Designing a nanobody against HPr

The signature residue of this site is a histidine, the one on which the bacterial phosphocarrier protein HPr carries its phosphoryl group. The target here was an HPr from Eubacteriales, and the binder was a 125-residue nanobody. All structures and effects below came from computer predictions, and none was confirmed by experiment.

Target sequence: MYRYETAVKNPTGLHARPASQMTQLCKKFSDNIALVCGTNRVNPKSIISILSAGIKQGTAVTVEVEGENEEAVCMQIVSLIENLTD

Starting nanobody: QVQLVESGGGSVQAGGSLRLSCVASGDTPNIYFYGWFRQAPGKEREGVAALDLELGSTYYADSVKGRFTVSLDNAKNTVYLQMNSLKPEDTALYYCAAEYDYLDPSGEKRTYTYWGQGTQVTVSA

Predicted starting complex, target first:
Amino acid sequence: MYRYETAVKNPTGLHARPASQMTQLCKKFSDNIALVCGTNRVNPKSIISILSAGIKQGTAVTVEVEGENEEAVCMQIVSLIENLTD
Amino acid sequence: QVQLVESGGGSVQAGGSLRLSCVASGDTPNIYFYGWFRQAPGKEREGVAALDLELGSTYYADSVKGRFTVSLDNAKNTVYLQMNSLKPEDTALYYCAAEYDYLDPSGEKRTYTYWGQGTQVTVSA
């Protein structure tokens, strides 16, 4: 398992468009992926799961990936989060 | 610049059906996403169904999959939530939400989420 902590810094957080981008990115991988926000464990392959979590500006997010390419997959997801602008 | 009005809520017995409507007005061509959310008393709001217009995909919470269907009538700018086989656990205030793009005064593209006022669904045993 590879694990990396980051934060959502954009004003609107993981709203529908970045949630959709996240889902489409994560669906490319067979790895097991989770976004961990406090006690809430979110499946980023499900846009409904992301949107239900209400991940807003300032939220600390730990990206967890287990699989064949877990480090490379994790860092792509982290890059998506860290490059959100609105 | 976008407004949403929900309707179609009401009371129904378990096993029944309801169809919720969400009429969008304003800058509707810029809408790229619709969602249905619900909030039961004492609980956090949860996503129920979503329609991603950029991908042409629909999504559902596991708790409603197979029972609820989201659809869009583009001509009427109306999003529907067909709710079948309703259970008491489906009792909640149901909200329609839309995300859309707009240009701010500086010419920068921004994204906004608009929420409707909600429509009550009550399912009795």

Numbering runs sequentially along each chain, without an antibody scheme. On the target, H15 and A16 lay in a loop leading into the helix that bears R17, S20 and Q24. Another helical stretch presented I47, I48, L51 and S52, with loop residues T12 and D86 also in reach. A script chose the mutations, all in the binder, and made each set on the best design so far.

1. For this binder, Y32->E + D52->N + Y59->W was predicted to hinder binding severely. In the starting design, Y32 in CDR1 lay against target R17, D52 in CDR2 hydrogen-bonded to target S20, and Y59 in CDR2 covered target I47 and I48. The mutant could not be placed reliably. It had lost a ring, changed a hydrogen-bonding group and gained bulk all at once, so the cause was unclear.

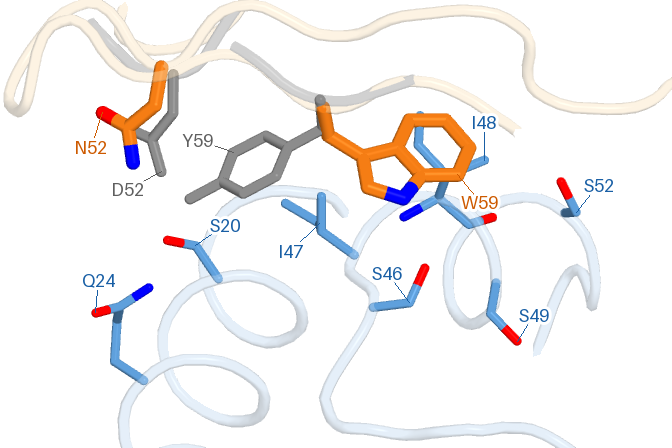
Y59->W and D52->N overlaid on the earlier pose near target S20, I47 and I48, with old side chains gray, new ones orange and target residues blue. In every panel, a dashed line is a polar contact in that particular model; the text follows the consensus of the predictions, so the two can differ.

2. With Y32->F + E99->S + Y100->G, predicted binding went down sharply. E99 in CDR3 had rested on target H15 and A16, hydrogen-bonding to the histidine and to the alanine's backbone, while Y100 had no lasting contact. Serine is shorter than glutamate, glycine loosens a loop, and phenylalanine keeps the ring at 32. No trustworthy complex emerged to show which change mattered.

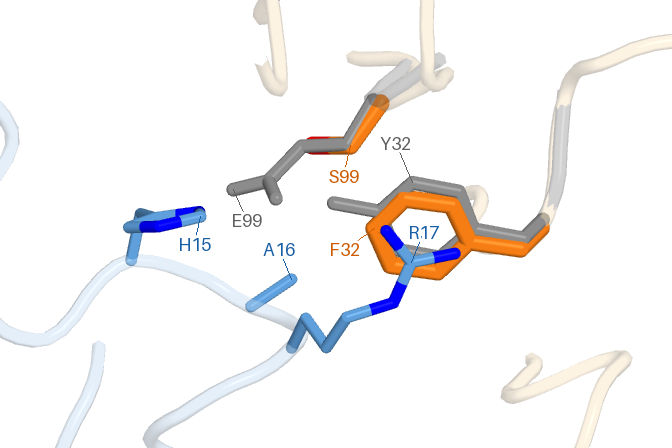
E99->S and Y32->F overlaid on the earlier pose beside target H15, A16 and R17.

3. Following Y32->R + A50->L + D101->E, modelled binding was greatly reduced. Target R17 had been held by the Y32 ring and a salt bridge from D101 in CDR3, while A50 in CDR2 only grazed target I48. Putting one arginine beside another and lengthening the acid could both have disturbed the R17 site, but the binding mode was too uncertain to check.

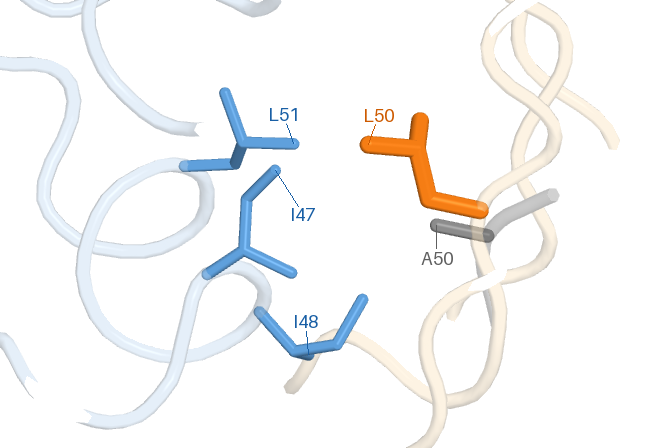
A50->L beside target I47, I48 and L51.

4. Predicted affinity after Y32->R + F33->L + E54->R stood far below that of the starting design. F33 in CDR1 had spanned target A16 and L51, and E54 in CDR2 had formed another salt bridge to R17. No dependable pose remained. Repulsion was a plausible reason, since both new arginines replaced partners of R17, though losing the F33 ring may also have hurt.

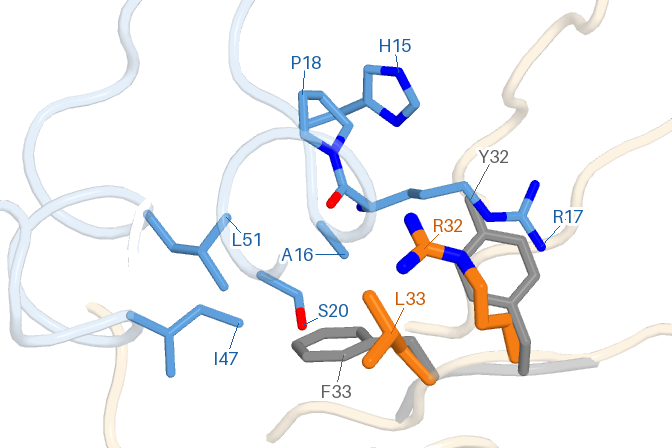
F33->L and Y32->R overlaid on the earlier pose near target A16, R17 and L51.

5. A50->N + L55->Y was expected to hinder binding badly. L55 in CDR2 had leaned on target Q24, and A50 sat at the edge of the hydrophobic patch around I48. A polar amide might suit that patch poorly, and tyrosine might be the wrong shape for Q24. Both remained guesses, because the mutant found no convincing position.

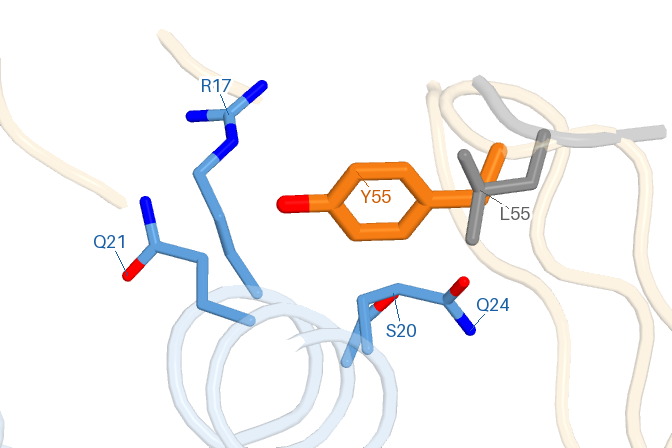
L55->Y overlaid on the earlier pose near target S20, Q21 and Q24.

6. With A50->L + Y59->F, predicted binding stayed about where it was. L50 reached target I47, I48 and L51, much more than alanine had, while F59 kept I47 but lost I48. The gain and loss may have cancelled. The patch evidently had room for a larger nonpolar side chain, but the starting design remained the best design so far.

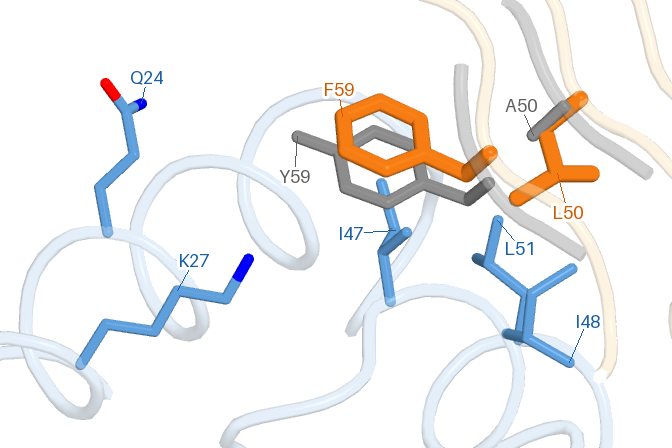
Y59->F and A50->L against target I47, I48 and L51.

7. Following E99->S + Y100->G + T113->N, all in CDR3, modelled binding was enhanced. S99 gave up the glutamate's hydrogen bonds and only brushed target H15 and A16, and G100 made no lasting contact. However, N113 and framework residues F37 and W115 now met H15, binder T111 left it, and Y32 extended onto A16. Shrinking residue 99 may have let other side chains close around the histidine. Mutant 2 shared the changes at 99 and 100, so their effect seemed to depend on the residues at 32 and 113. This became the best design so far.

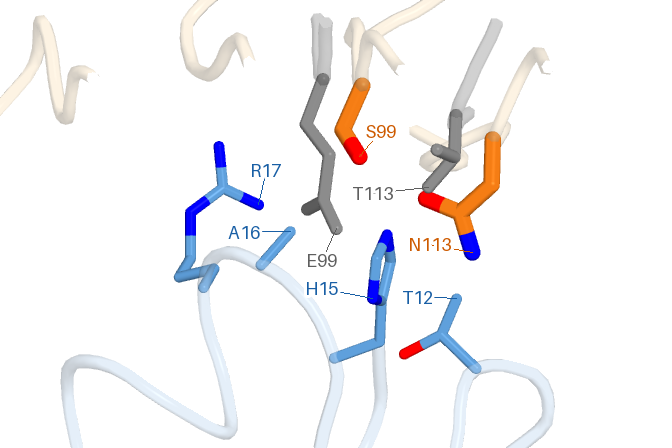
E99->S and T113->N near target T12, H15, A16 and R17.

8. Computed affinity after Y32->F + L55->R + N113->F stood far below that of mutant 7. The replaced residues had touched target A16 and R17, Q24, and H15, respectively, and the new contacts could not be established. R55 may have brought positive charge too near target R17, or F113 may have crowded the histidine.

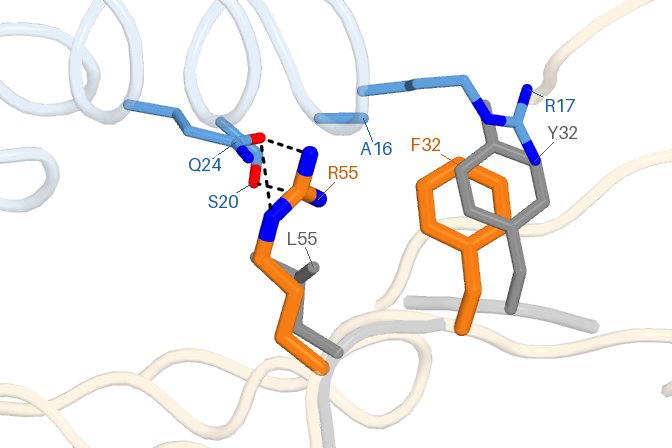
Y32->F and L55->R near target A16, R17, S20 and Q24.

9. For this binder, Y32->S + F33->Y + N113->R was predicted to hinder binding heavily. Serine removed the ring that covered target A16 and R17, tyrosine added a hydroxyl near nonpolar A16 and L51, and arginine put a long cation beside H15. Any of these could have been costly, and no reliable complex was available to separate them.

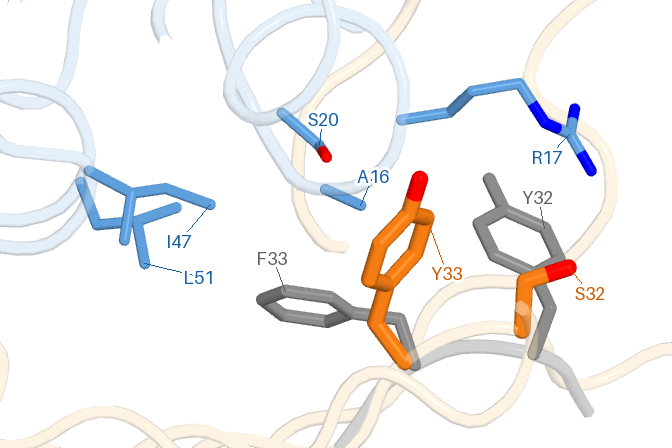
F33->Y and Y32->S overlaid on the earlier pose near target A16, R17 and L51.

10. With D52->Y + D101->W, expected binding dropped steeply. The nanobody adopted a different pose, without the D52 hydrogen bond to target S20 or the D101 salt bridge to R17. Y52 instead lay against target H15, L51, S52 and G54, hydrogen-bonding to H15 and the L51 backbone, while W101 found no stable partner. The small acids had probably helped to fix the original orientation, and the new contacts did not make up for them.

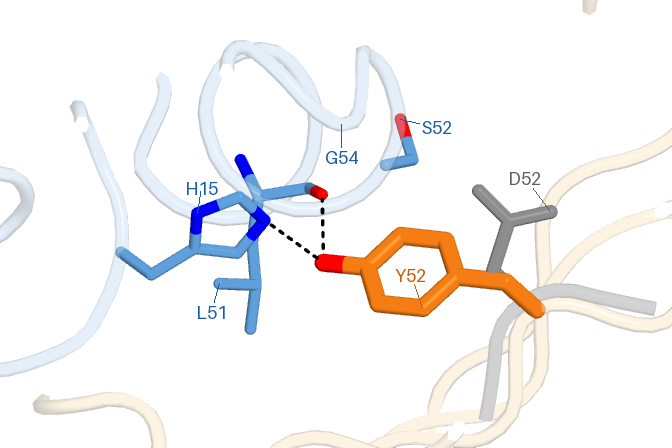
D52->Y with the old binder overlaid on the new pose, near target H15, L51, S52 and G54.

11. Following Y32->F + Y112->E, predicted binding was enhanced. F32 covered target A16 and R17 just as tyrosine had, so the hydroxyl appeared dispensable here. Position 112 in CDR3 had no lasting target contact before or after. The contacts therefore did not explain the gain, although extra negative charge might suit a site containing R17. Both mutations were carried forward.

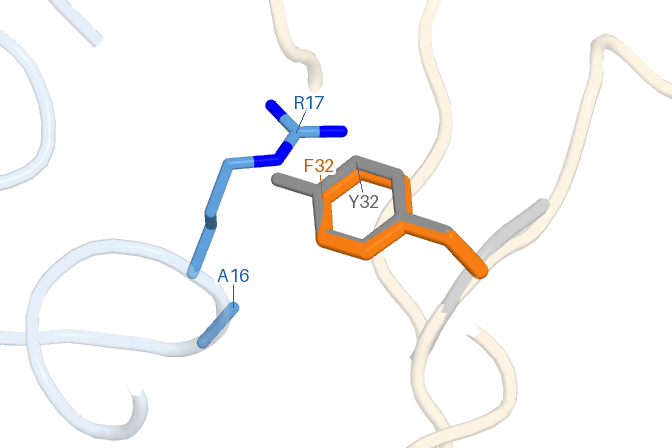
Y32->F against target A16 and R17.

12. Modelled affinity after G56->D + Y102->V + T111->V stood above that of mutant 11. In CDR3, T111 had by then settled against target T12, and V111 touched both T12 and D86. Valine is about the size of threonine, with a methyl in place of the hydroxyl, and may have fitted this edge more snugly. Neither position 56 in CDR2 nor 102 in CDR3 held a steady contact in either design, but indirect effects could not be excluded. This became the best design so far.

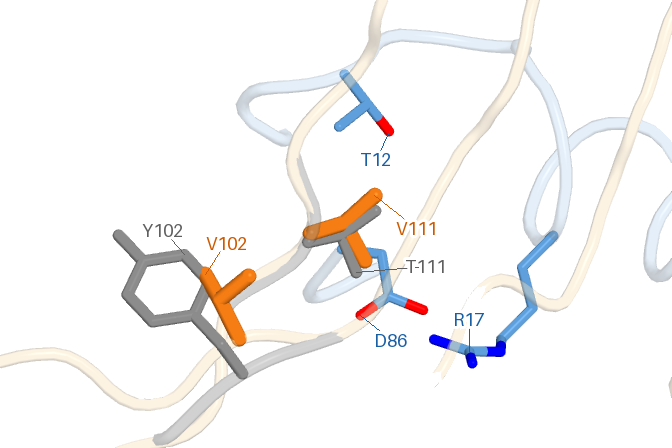
T111->V and Y102->V with target T12, R17 and D86.

13. E54->D + L55->I + D101->V was predicted to hinder binding greatly. Both salt bridges to target R17 were affected, with one acid shortened and the other removed, and the residue on target Q24 changed its branching. The mutant had no well-defined pose. Weaker pairing with R17 was a likely contributor, though it was not tested alone.

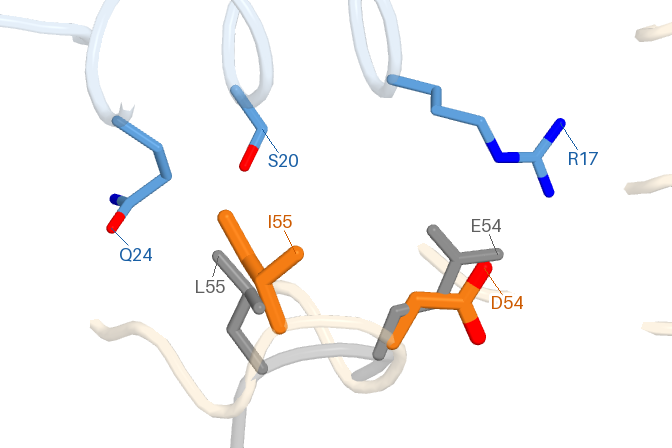
L55->I and E54->D overlaid on the earlier pose near target R17, S20 and Q24.

14. With F32->Y + S106->G + N113->A, computed binding went down. Y32 kept target R17 but lost A16. N113 had been only lightly touching target T12 and H15, and A113 just grazed H15, while position 106 in CDR3 stayed out of steady contact. Thinner coverage of this target loop may explain the decline, although tyrosine had reached A16 in mutant 7.

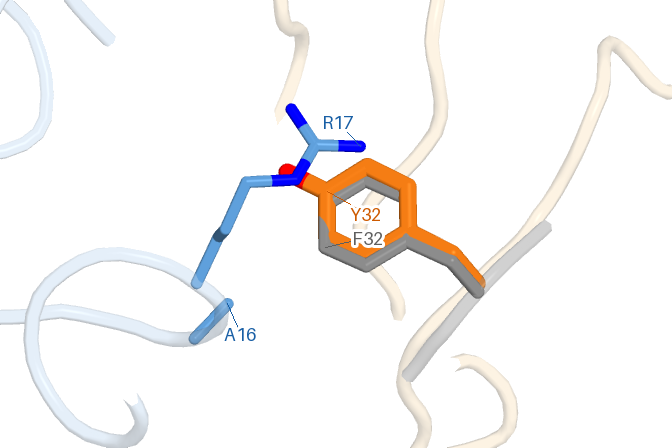
F32->Y beside target A16 and R17.

15. Following A50->S + V111->K, predicted binding was drastically reduced. A50 had skimmed target I48 and L51, and V111 had sat on T12 and D86. Lysine might in principle pair with D86, but no credible complex formed. Its length, its charge near target R17, or the polar serine at the hydrophobic patch could have been responsible.

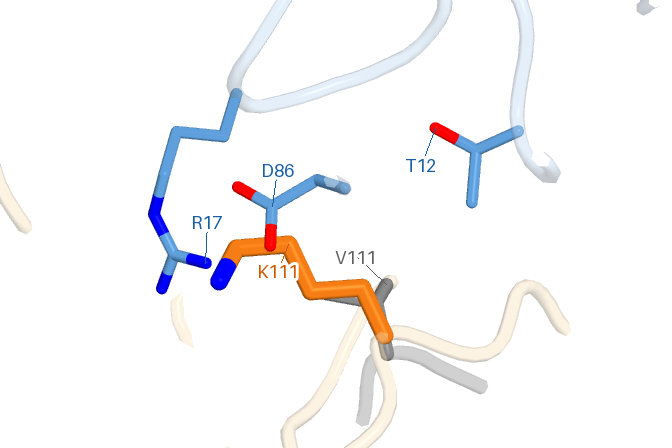
V111->K overlaid on the earlier pose near target T12, R17 and D86.

16. Expected affinity after A50->S + D52->T + N113->T stood far below that of mutant 12. The binder moved to another surface, with S50 on target M75, T113 on N69 and T52 faintly touching S79. Losing the D52 hydrogen bond to target S20 may have helped to dislodge it, though the other mutations could have contributed.

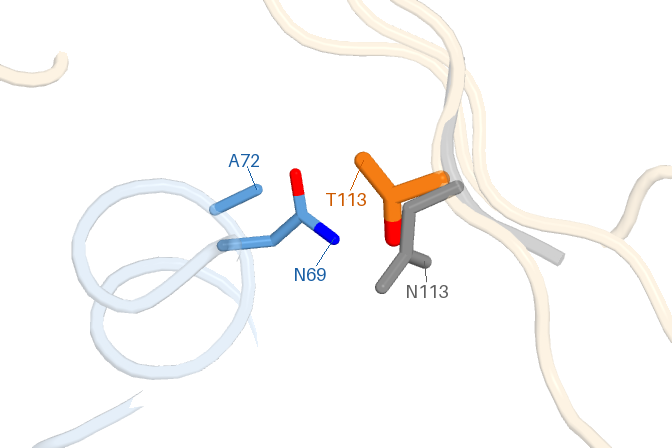
N113->T with the old binder overlaid on the new pose, near target N69 and A72.

17. For this binder, D56->G + V111->T + N113->T, each a return to the starting residue, was predicted to hinder binding strongly. T111 kept target T12, lost D86 and gained a hydrogen bond to R17. T113 and binder F37 both met H15, and G56 had no steady partner. These contacts did not account for so large a drop. As in mutants 2 and 16, T113 accompanied F32, S99 and G100, hinting that this combination needed something that N113 supplied.

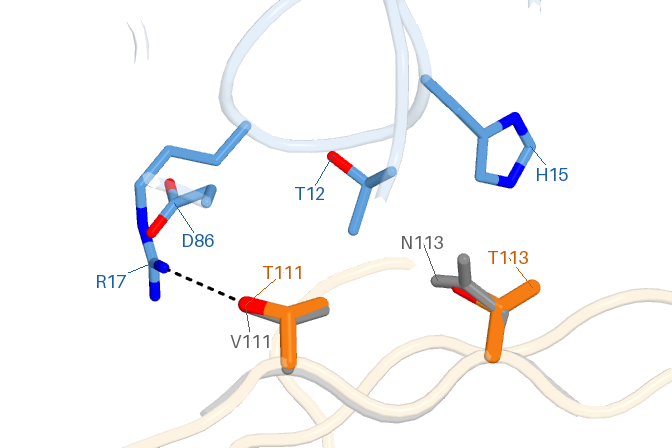
V111->T and N113->T near target T12, H15, R17 and D86.

The best design overall was mutant 12, carrying Y32->F + G56->D + E99->S + Y100->G + Y102->V + T111->V + Y112->E + T113->N. It had a confidently modelled interface and was predicted to bind far better than the start.

Final nanobody: QVQLVESGGGSVQAGGSLRLSCVASGDTPNIFFYGWFRQAPGKEREGVAALDLELDSTYYADSVKGRFTVSLDNAKNTVYLQMNSLKPEDTALYYCAASGDVLDPSGEKRVENYWGQGTQVTVSA

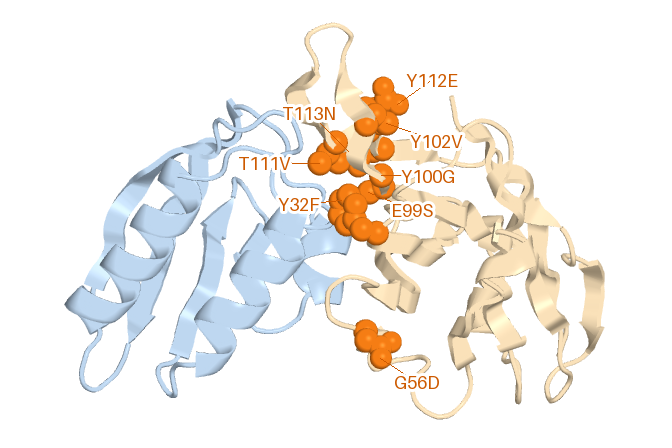
The whole final complex, with the target pale blue, the binder pale orange and side chains that differ from the start as orange spheres.

So what did this target want? The predictions favored surrounding its R17 with an aromatic ring at binder position 32 and the acids E54 and D101, although binder K109 was tolerated nearby. They favored nonpolar cover for target A16, I47, I48 and L51, supplied by F32, F33, F37 and Y59. Binder D52 hydrogen-bonded to target S20, the binder's G47 backbone to target S52, and L55 rested on target Q24. Around target H15, the preferred arrangement had small residues at 99 and 100 together with N113, leaving W115 against the histidine and compact V111 on target T12 and D86.

The predictions argued against new positive charges near R17, a nonaromatic residue at 32, polar residues at 50, and replacing F33, D52, E54, L55 or D101. Every mutant changed several positions, so these preferences are best treated as combinations to test.